# A minibinder against tRNA(adenine(34)) deaminase

The target, tRNA(adenine(34)) deaminase from Pseudomonadota: MSDLDFIKTTIELARDNVVRGGQPFGALLVRDGVVLADGVNESDIDHDCTAHAEIQAIRNAGKLHKTSSFAGSTMYASGKPCAMCMAAMIQAGVSKLVYCADDDVGEVFGWSTEYLYQRLQRDFGSQGIETTHLPLDEKTQIFEQYQAKFGKGSNEQMKG

The starting binder, 64 residues long: QDYGERKLTPTERIRFVIAFTRIMRENGLPPKLYNFKPDDVEDYTPGEMEELFEEIFDEAAEKQ

This is the structural model for those sequences.
Amino acid sequence: MSDLDFIKTTIELARDNVVRGGQPFGALLVRDGVVLADGVNESDIDHDCTAHAEIQAIRNAGKLHKTSSFAGSTMYASGKPCAMCMAAMIQAGVSKLVYCADDDVGEVFGWSTEYLYQRLQRDFGSQGIETTHLPLDEKTQIFEQYQAKFGKGSNEQMKG
Amino acid sequence: QDYGERKLTPTERIRFVIAFTRIMRENGLPPKLYNFKPDDVEDYTPGEMEELFEEIFDEAAEKQ
């Protein structure tokens, strides 16, 4: 199987998704020639703004394989991933991305990734979400409870 | 139509494996039954793939 075979399949998934009322996006998560899962954009069908094809592929792979880490995997996406989907791929440890439709195509039809990528370059408190920090005395206890039960927390971002 | 005698194209093999992963996930079936690659079924016909799926599903049901 080539990158071309996988990317052509994501286009077919996107086409099928439009037929059933979804948005025109499909994705495959692949590792060592194994299709871990697929995903399609179901945000309008499920009323879930996070139900993008790439996120759906990661969620579906996690449920099936009982893991949240996909080191060494490749994401195939019919369109350029938005910043939300890119963050999800980074969190999942996805190592490679192959995508087909870029913003030049998507923008003609009202789809663009540029706004969210640009907005997220701003500082944490400057994202356009009214943000208040209320540090309660109890804030540490929840982390102590977890650590006592499961050990110190870990995520891929702390390593690097 | 019945395509039981012709070989699957690359994208047909990938789509068949996708269908497997969806069904396995929806039924909570063990991971070892759906880790095969699209290349592992290169010589299979659609009919042979259907038979393989039925065998895998029946085996998983017996273990539950």

The binder lays its first helix across the target's N-terminal helix, the strands carrying Leu28, Val35 and Asp38, and another helix carrying Asn60, Lys63 and Leu64. A binder loop reaches target Met1, Asp32, Gly33 and Val34. All structures and changes in binding described here are computed, not measured.

## The binder helix and its neighbouring loop

The first variant combines Arg15His and Arg22Asn. Binder Arg15 forms salt bridges with target Glu12 and Asp16, and binder Arg22 with target Asp38. The predicted consequence for complex formation is a large loss. No reliable binding arrangement emerges, probably because two shorter, largely neutral side chains cannot replace those charge pairs.

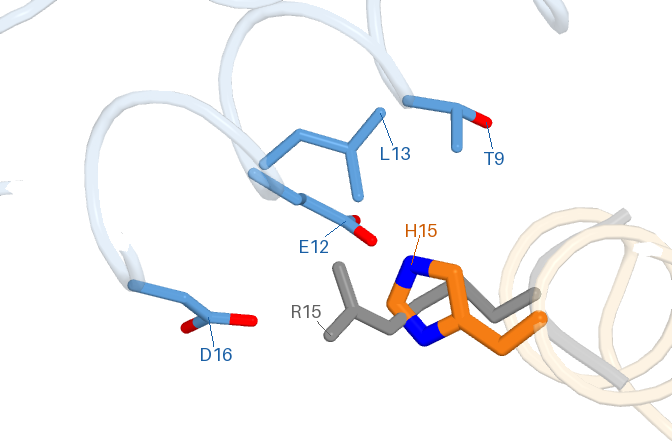
Arg15His overlaid on the earlier pose near target Glu12 and Asp16, with the old side chain gray, the new orange and target residues blue. The close-ups each come from a single predicted structure, whose polar contacts are dashed; some don't hold up in repeat predictions, and the text doesn't count them.

Next come Ile18Val and Asp39Leu. Binder Ile18 rests against target Leu13, Leu28 and Asp38, while binder Asp39 hydrogen-bonds to the backbone of target Met1. This variant is predicted to engage the target far less tightly than the starting design. It cannot be placed with confidence. Leucine's side chain cannot make that hydrogen bond, although this pair alone does not separate the two effects.

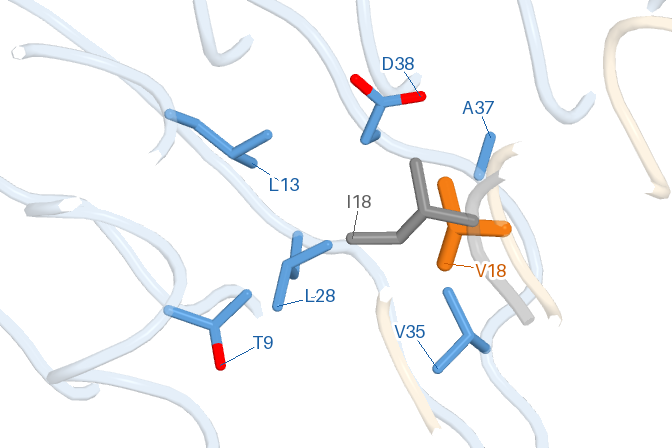
Ile18Val overlaid on the earlier pose near target Leu13, Leu28 and Asp38.

Val17Met changes a helix residue lying against target Val35, and Pro31Ala a loop residue grazing target Leu64. With both in place, the starting design is expected to be outperformed. Binder Met17 keeps its partner, and Ala31 settles against target Leu64 and His65, perhaps because the loop is freer without proline. Although a few contacts elsewhere lapse, this becomes the best design so far.

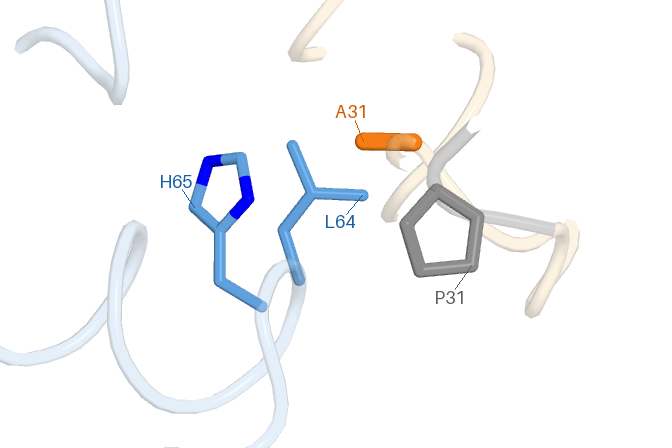
Pro31Ala beside target Leu64 and His65.

Thr21Ala and Met24Ala shorten two helix residues that meet target Leu64, the methionine only lightly. The computed effect on complex formation is negligible. Both alanines make only glancing contact, while binder Tyr34 moves against target Leu64, possibly compensating. Neither substitution is kept.

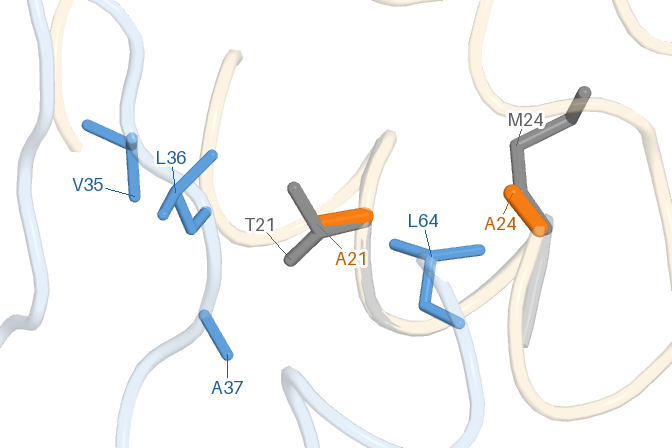
Thr21Ala and Met24Ala near target Val35, Leu36 and Leu64.

## The polar contacts along the helix

Arg15Met replaces the partner of target Glu12 and Asp16, and Asn35Leu a loop residue brushing target Val34. The binder bearing both is predicted to hold far less tightly than the best design so far. Its Met15 lies against target Thr9 and Leu13, its Leu35 grazes target His65, and neighbouring helix contacts rearrange. Nonpolar packing seems a poor exchange for the salt bridges.

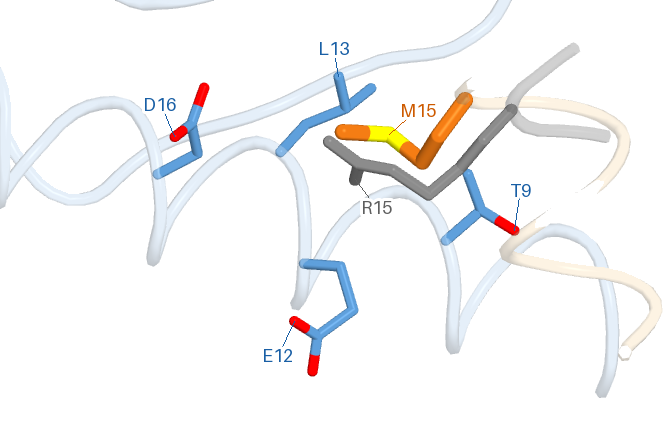
Arg15Met among target Thr9, Glu12, Leu13 and Asp16.

Arg22Phe alters the residue paired with target Asp38, and Arg25Thr the one lying along target Asn60, Lys63 and Leu64. If both go ahead, the best design so far is expected to remain much the better binder. No dependable complex results. Plausibly phenylalanine cannot satisfy the carboxylate and threonine lacks the reach.

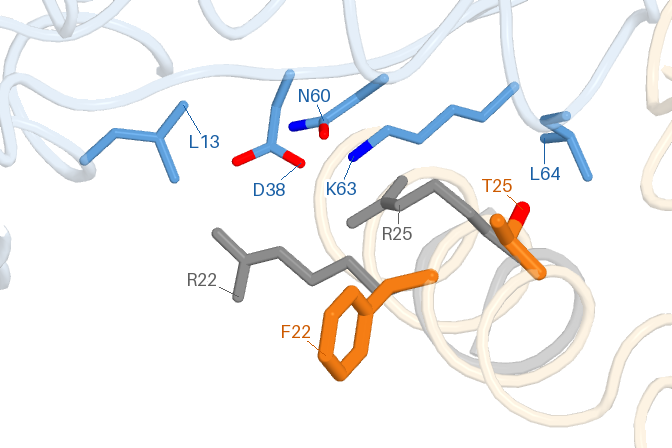
Arg22Phe and Arg25Thr overlaid on the earlier pose near target Asp38, Asn60, Lys63 and Leu64.

Thr11Glu changes a residue that now hydrogen-bonds to target Glu12, and Asn35Thr one that skims target Val34. The modelled result for complex formation is a large loss. Binder Glu11 sits near target Asp5, suggesting charge repulsion, and binder Thr35 finds no lasting partner. Binder Arg15 also loses its salt bridge to target Glu12.

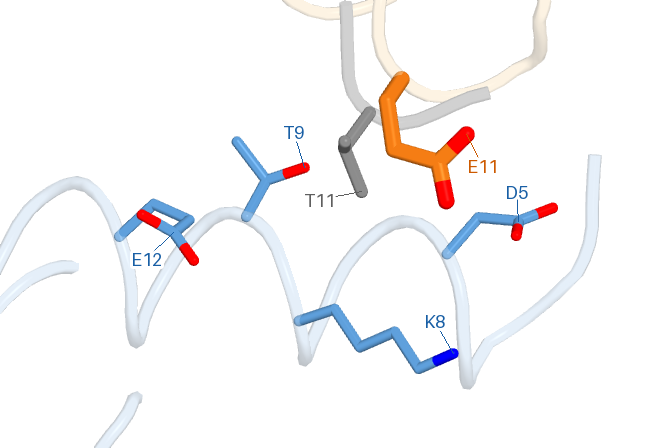
Thr11Glu near target Asp5, Lys8 and Glu12.

Thr11Tyr revisits that hydrogen-bonding position, together with Leu29Phe at the fringe of target Leu64. This binder is predicted to engage less tightly than the best design so far. Its Phe29 stays peripheral, while its Tyr11 leans on and hydrogen-bonds to target Lys8. Binder Arg15 again loses its bridge to target Glu12, so the small threonine may help organise that pairing.

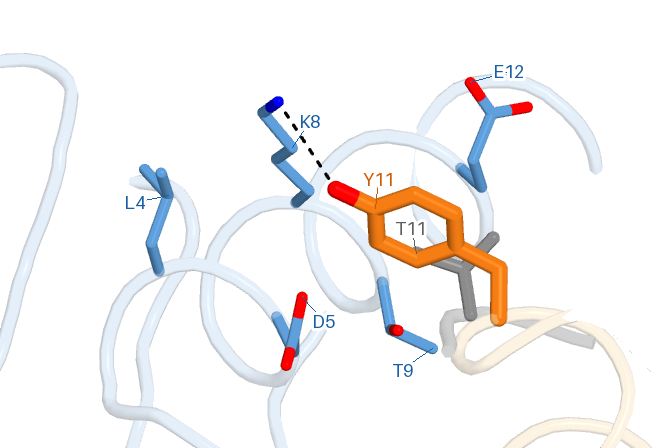
Thr11Tyr near target Asp5, Lys8 and Glu12.

## The target's strands and Leu64

Ile18Val returns, trimming the side chain against target Leu13, Leu28 and Asp38, now with Asp43Gly at a loop position lacking any stable target contact. With these made, the best design so far is predicted to be surpassed, and both are carried forward. Binder Val18 retains only target Asp38, and binder Gly43 gains no partner, so the contacts do not explain the gain. The earlier loss with valine now points toward Asp39Leu.

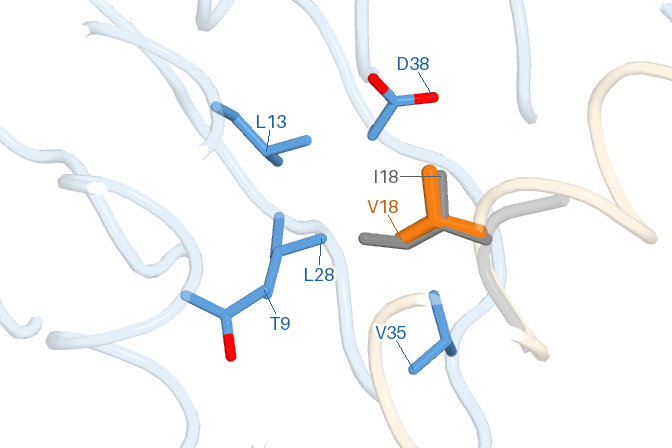
Ile18Val near target Leu13, Leu28 and Asp38.

Tyr34Leu and Phe36Val replace two loop aromatics, the first without a persistent target contact and the second just reaching target Val34. The predicted consequence for complex formation is a gain, and both are kept. Binder Leu34 now nestles against target Leu64, binder Val36 remains marginal, and binder Lys37 regains target Val34. Smaller hydrophobic residues may let the loop seat more closely.

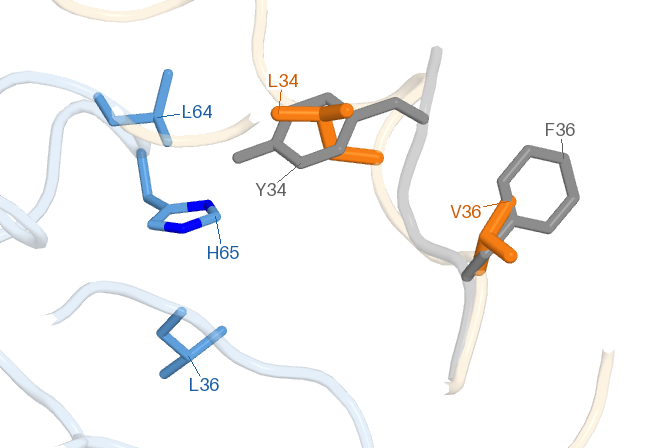
Tyr34Leu and Phe36Val with target Leu36, Leu64 and His65.

## The flanks of the site

Arg13Phe changes a contact with target Met1, and Arg25Met the contact with target Asn60, Lys63 and Leu64. The resulting binder is computed to hold far less tightly than the best design so far. Its Phe13 keeps the same partner, but its Met25 loses target Leu64, and its Thr11 no longer hydrogen-bonds to target Glu12. Removing two positive charges near an acidic site may also matter.

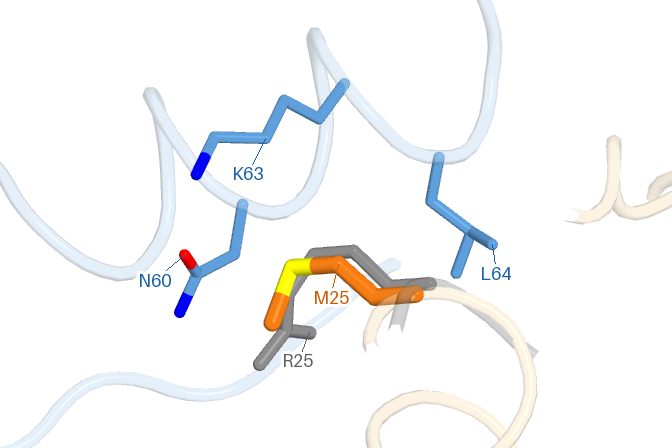
Arg25Met beside target Asn60, Lys63 and Leu64.

Arg15Met, at the salt bridges to target Glu12 and Asp16, is now paired with Met17Ser, over target Val35. If these go ahead, the best design so far is expected to stay the better binder. Binder Ser17 keeps its contact, while binder Met15 again turns to target Thr9 and Leu13. The missing charge pairs are a likely cause, common to both Arg15Met variants.

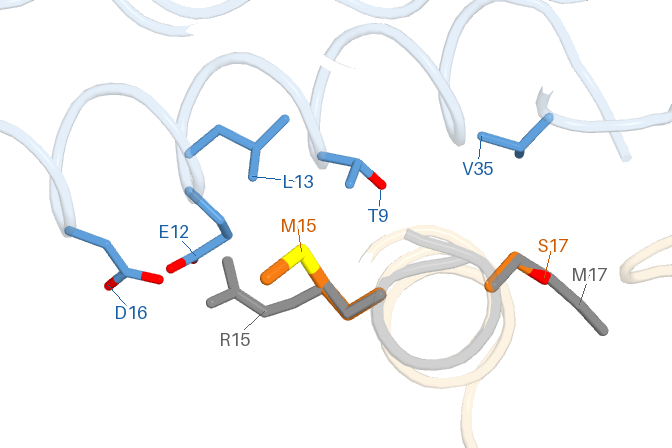
Arg15Met and Met17Ser with target Glu12, Asp16 and Val35.

Pro10Leu replaces a residue against target Met1 and Asp5, and Arg25Ala the long side chain spanning target Asn60, Lys63 and Leu64. Complex formation suffers a large predicted loss. Binder Leu10 retains only target Asp5, and binder Ala25 scarcely reaches target Leu64. The helix appears to loosen its hold at both ends.

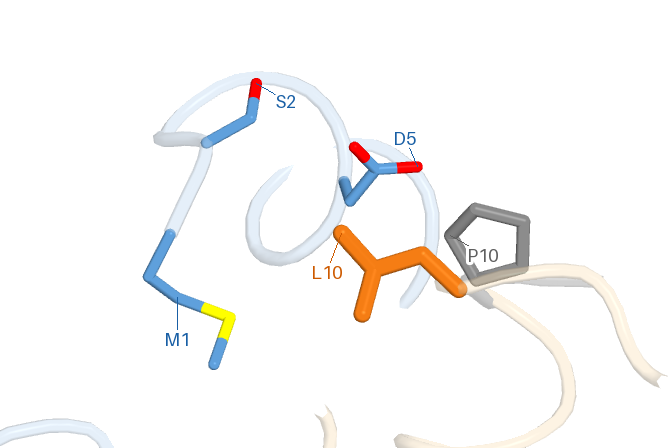
Pro10Leu near target Met1, Ser2 and Asp5.

In the loop, Ala31Lys alters the contact with target Leu64 and His65, and Lys37Thr that with target Gly33 and Val34. This variant is modelled as engaging far less tightly than the best design so far. Its Thr37 preserves both contacts, whereas its Lys31 has no steady partner, suggesting that a long, charged side chain fits poorly where alanine sat.

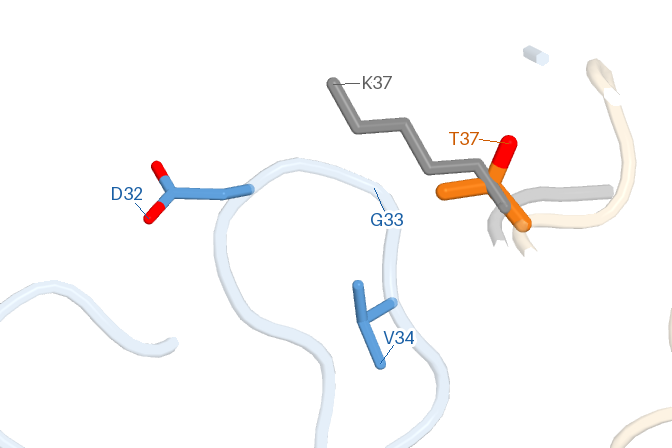
Lys37Thr beside target Asp32, Gly33 and Val34.

## The pocket around target Phe6

Ile14Leu reshapes the residue tucked among target Met1, Asp5, Phe6 and Thr9, while Arg22Gly changes the salt-bridge partner of target Asp38. With both made, the best design so far is predicted to remain far ahead. The variant has no convincing placement. Glycine removes the charge and may destabilise the helix, so leucine's own effect is unclear.

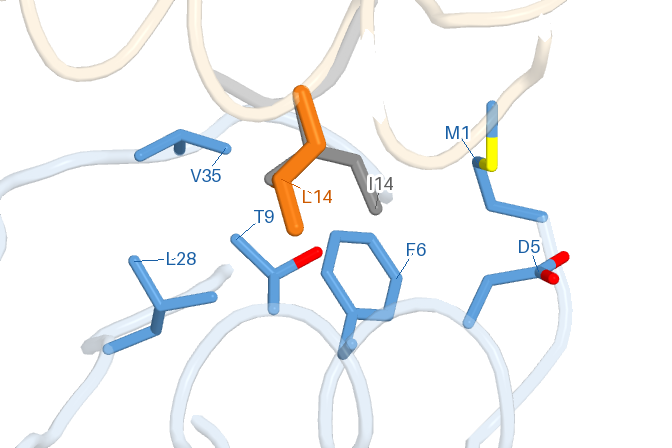
Ile14Leu overlaid on the earlier pose near target Met1, Phe6 and Thr9.

Ile14Tyr puts a ring in the same pocket, and Val18Phe another at the position touching target Asp38. The computed consequence for complex formation is a large loss. No trustworthy arrangement appears, perhaps because the rings keep the helix from lying close to the target.

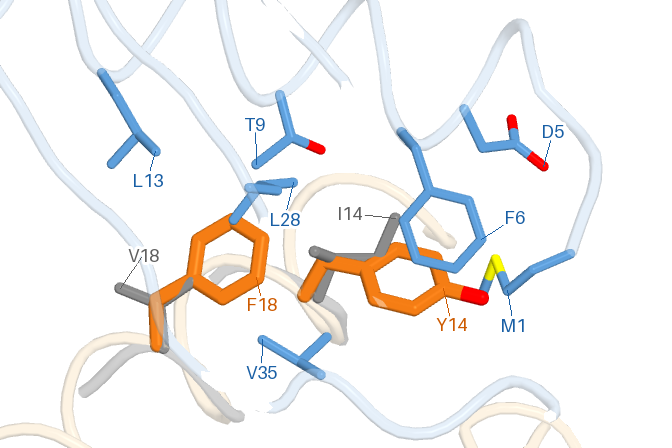
Ile14Tyr and Val18Phe overlaid on the earlier pose near target Phe6, Leu13 and Leu28.

Ile14Arg brings a charge to that pocket, while Met24Val changes a light contact with target Leu64. The binder carrying them is predicted to engage far less tightly than the best design so far. Its position is uncertain. Burying arginine among nonpolar groups is probably costly, even with target Asp5 nearby.

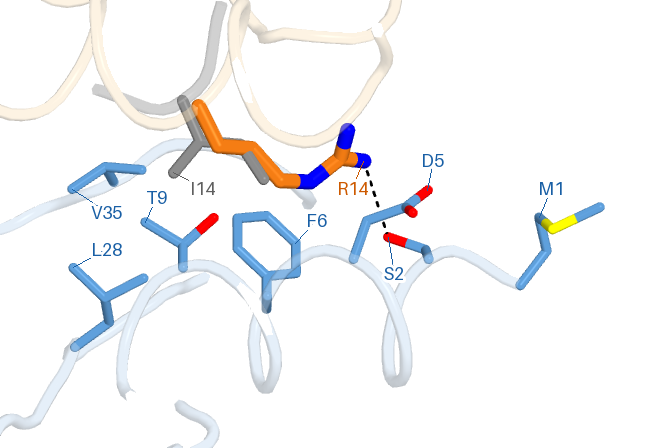
Ile14Arg among target Met1, Asp5, Phe6 and Thr9.

Ile14Tyr, again in the pocket, is combined with Val18Lys, next to target Asp38. If both go ahead, the best design so far is expected to remain much the stronger binder. No well-defined complex emerges. Lysine could in principle pair with the aspartate, but added bulk at both positions may prevent the helix from seating.

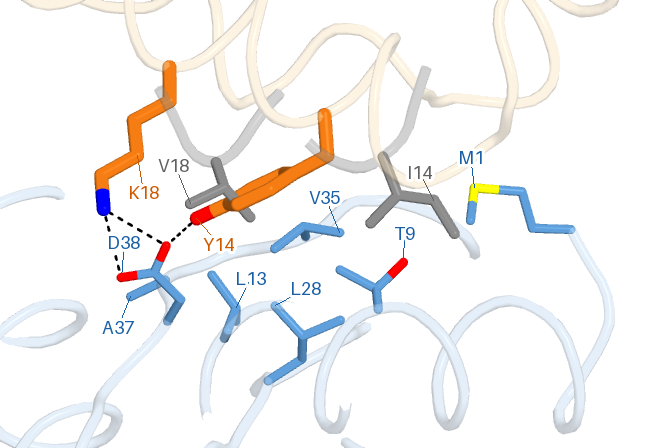
Ile14Tyr and Val18Lys overlaid on the earlier pose near target Thr9, Leu28 and Asp38.

## The whole interface

The best design overall carries Val17Met, Ile18Val, Pro31Ala, Tyr34Leu, Phe36Val and Asp43Gly, and is predicted to bind far better than the start.

Its sequence: QDYGERKLTPTERIRFMVAFTRIMRENGLPAKLLNVKPDDVEGYTPGEMEELFEEIFDEAAEKQ

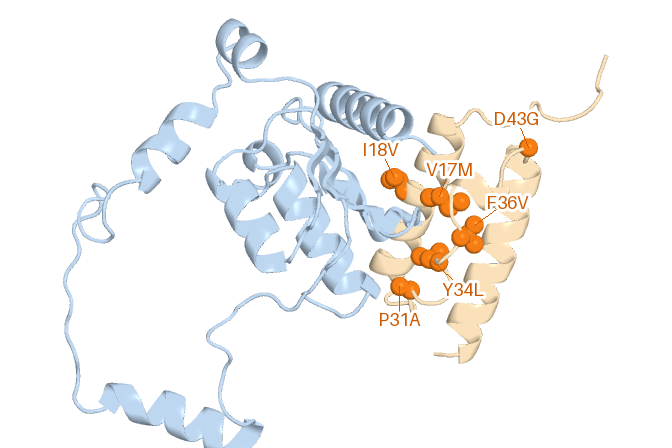
The final complex, with the target pale blue, the binder pale orange and side chains that differ from the start as orange spheres.

The predictions favor a binder helix with a modestly sized aliphatic face: Ile14 by target Phe6, Met17 on target Val35 and Val18 by target Asp38. Around it they favor binder arginines, with Arg15 facing target Glu12 and Asp16, Arg22 facing target Asp38, and Arg25 along target Asn60, Lys63 and Leu64. Binder Thr11 and Asp39 supply hydrogen bonds. In the binder loop, compact nonpolar residues at 31 and 34 suit target Leu64.

Because substitutions came in pairs, these individual preferences are inferences. With that caution, the predictions argue against removing the binder's interface arginines, placing rings or charges at 14 and 18, putting an acidic or bulky residue at 11, or introducing lysine at 31 or leucine at 39.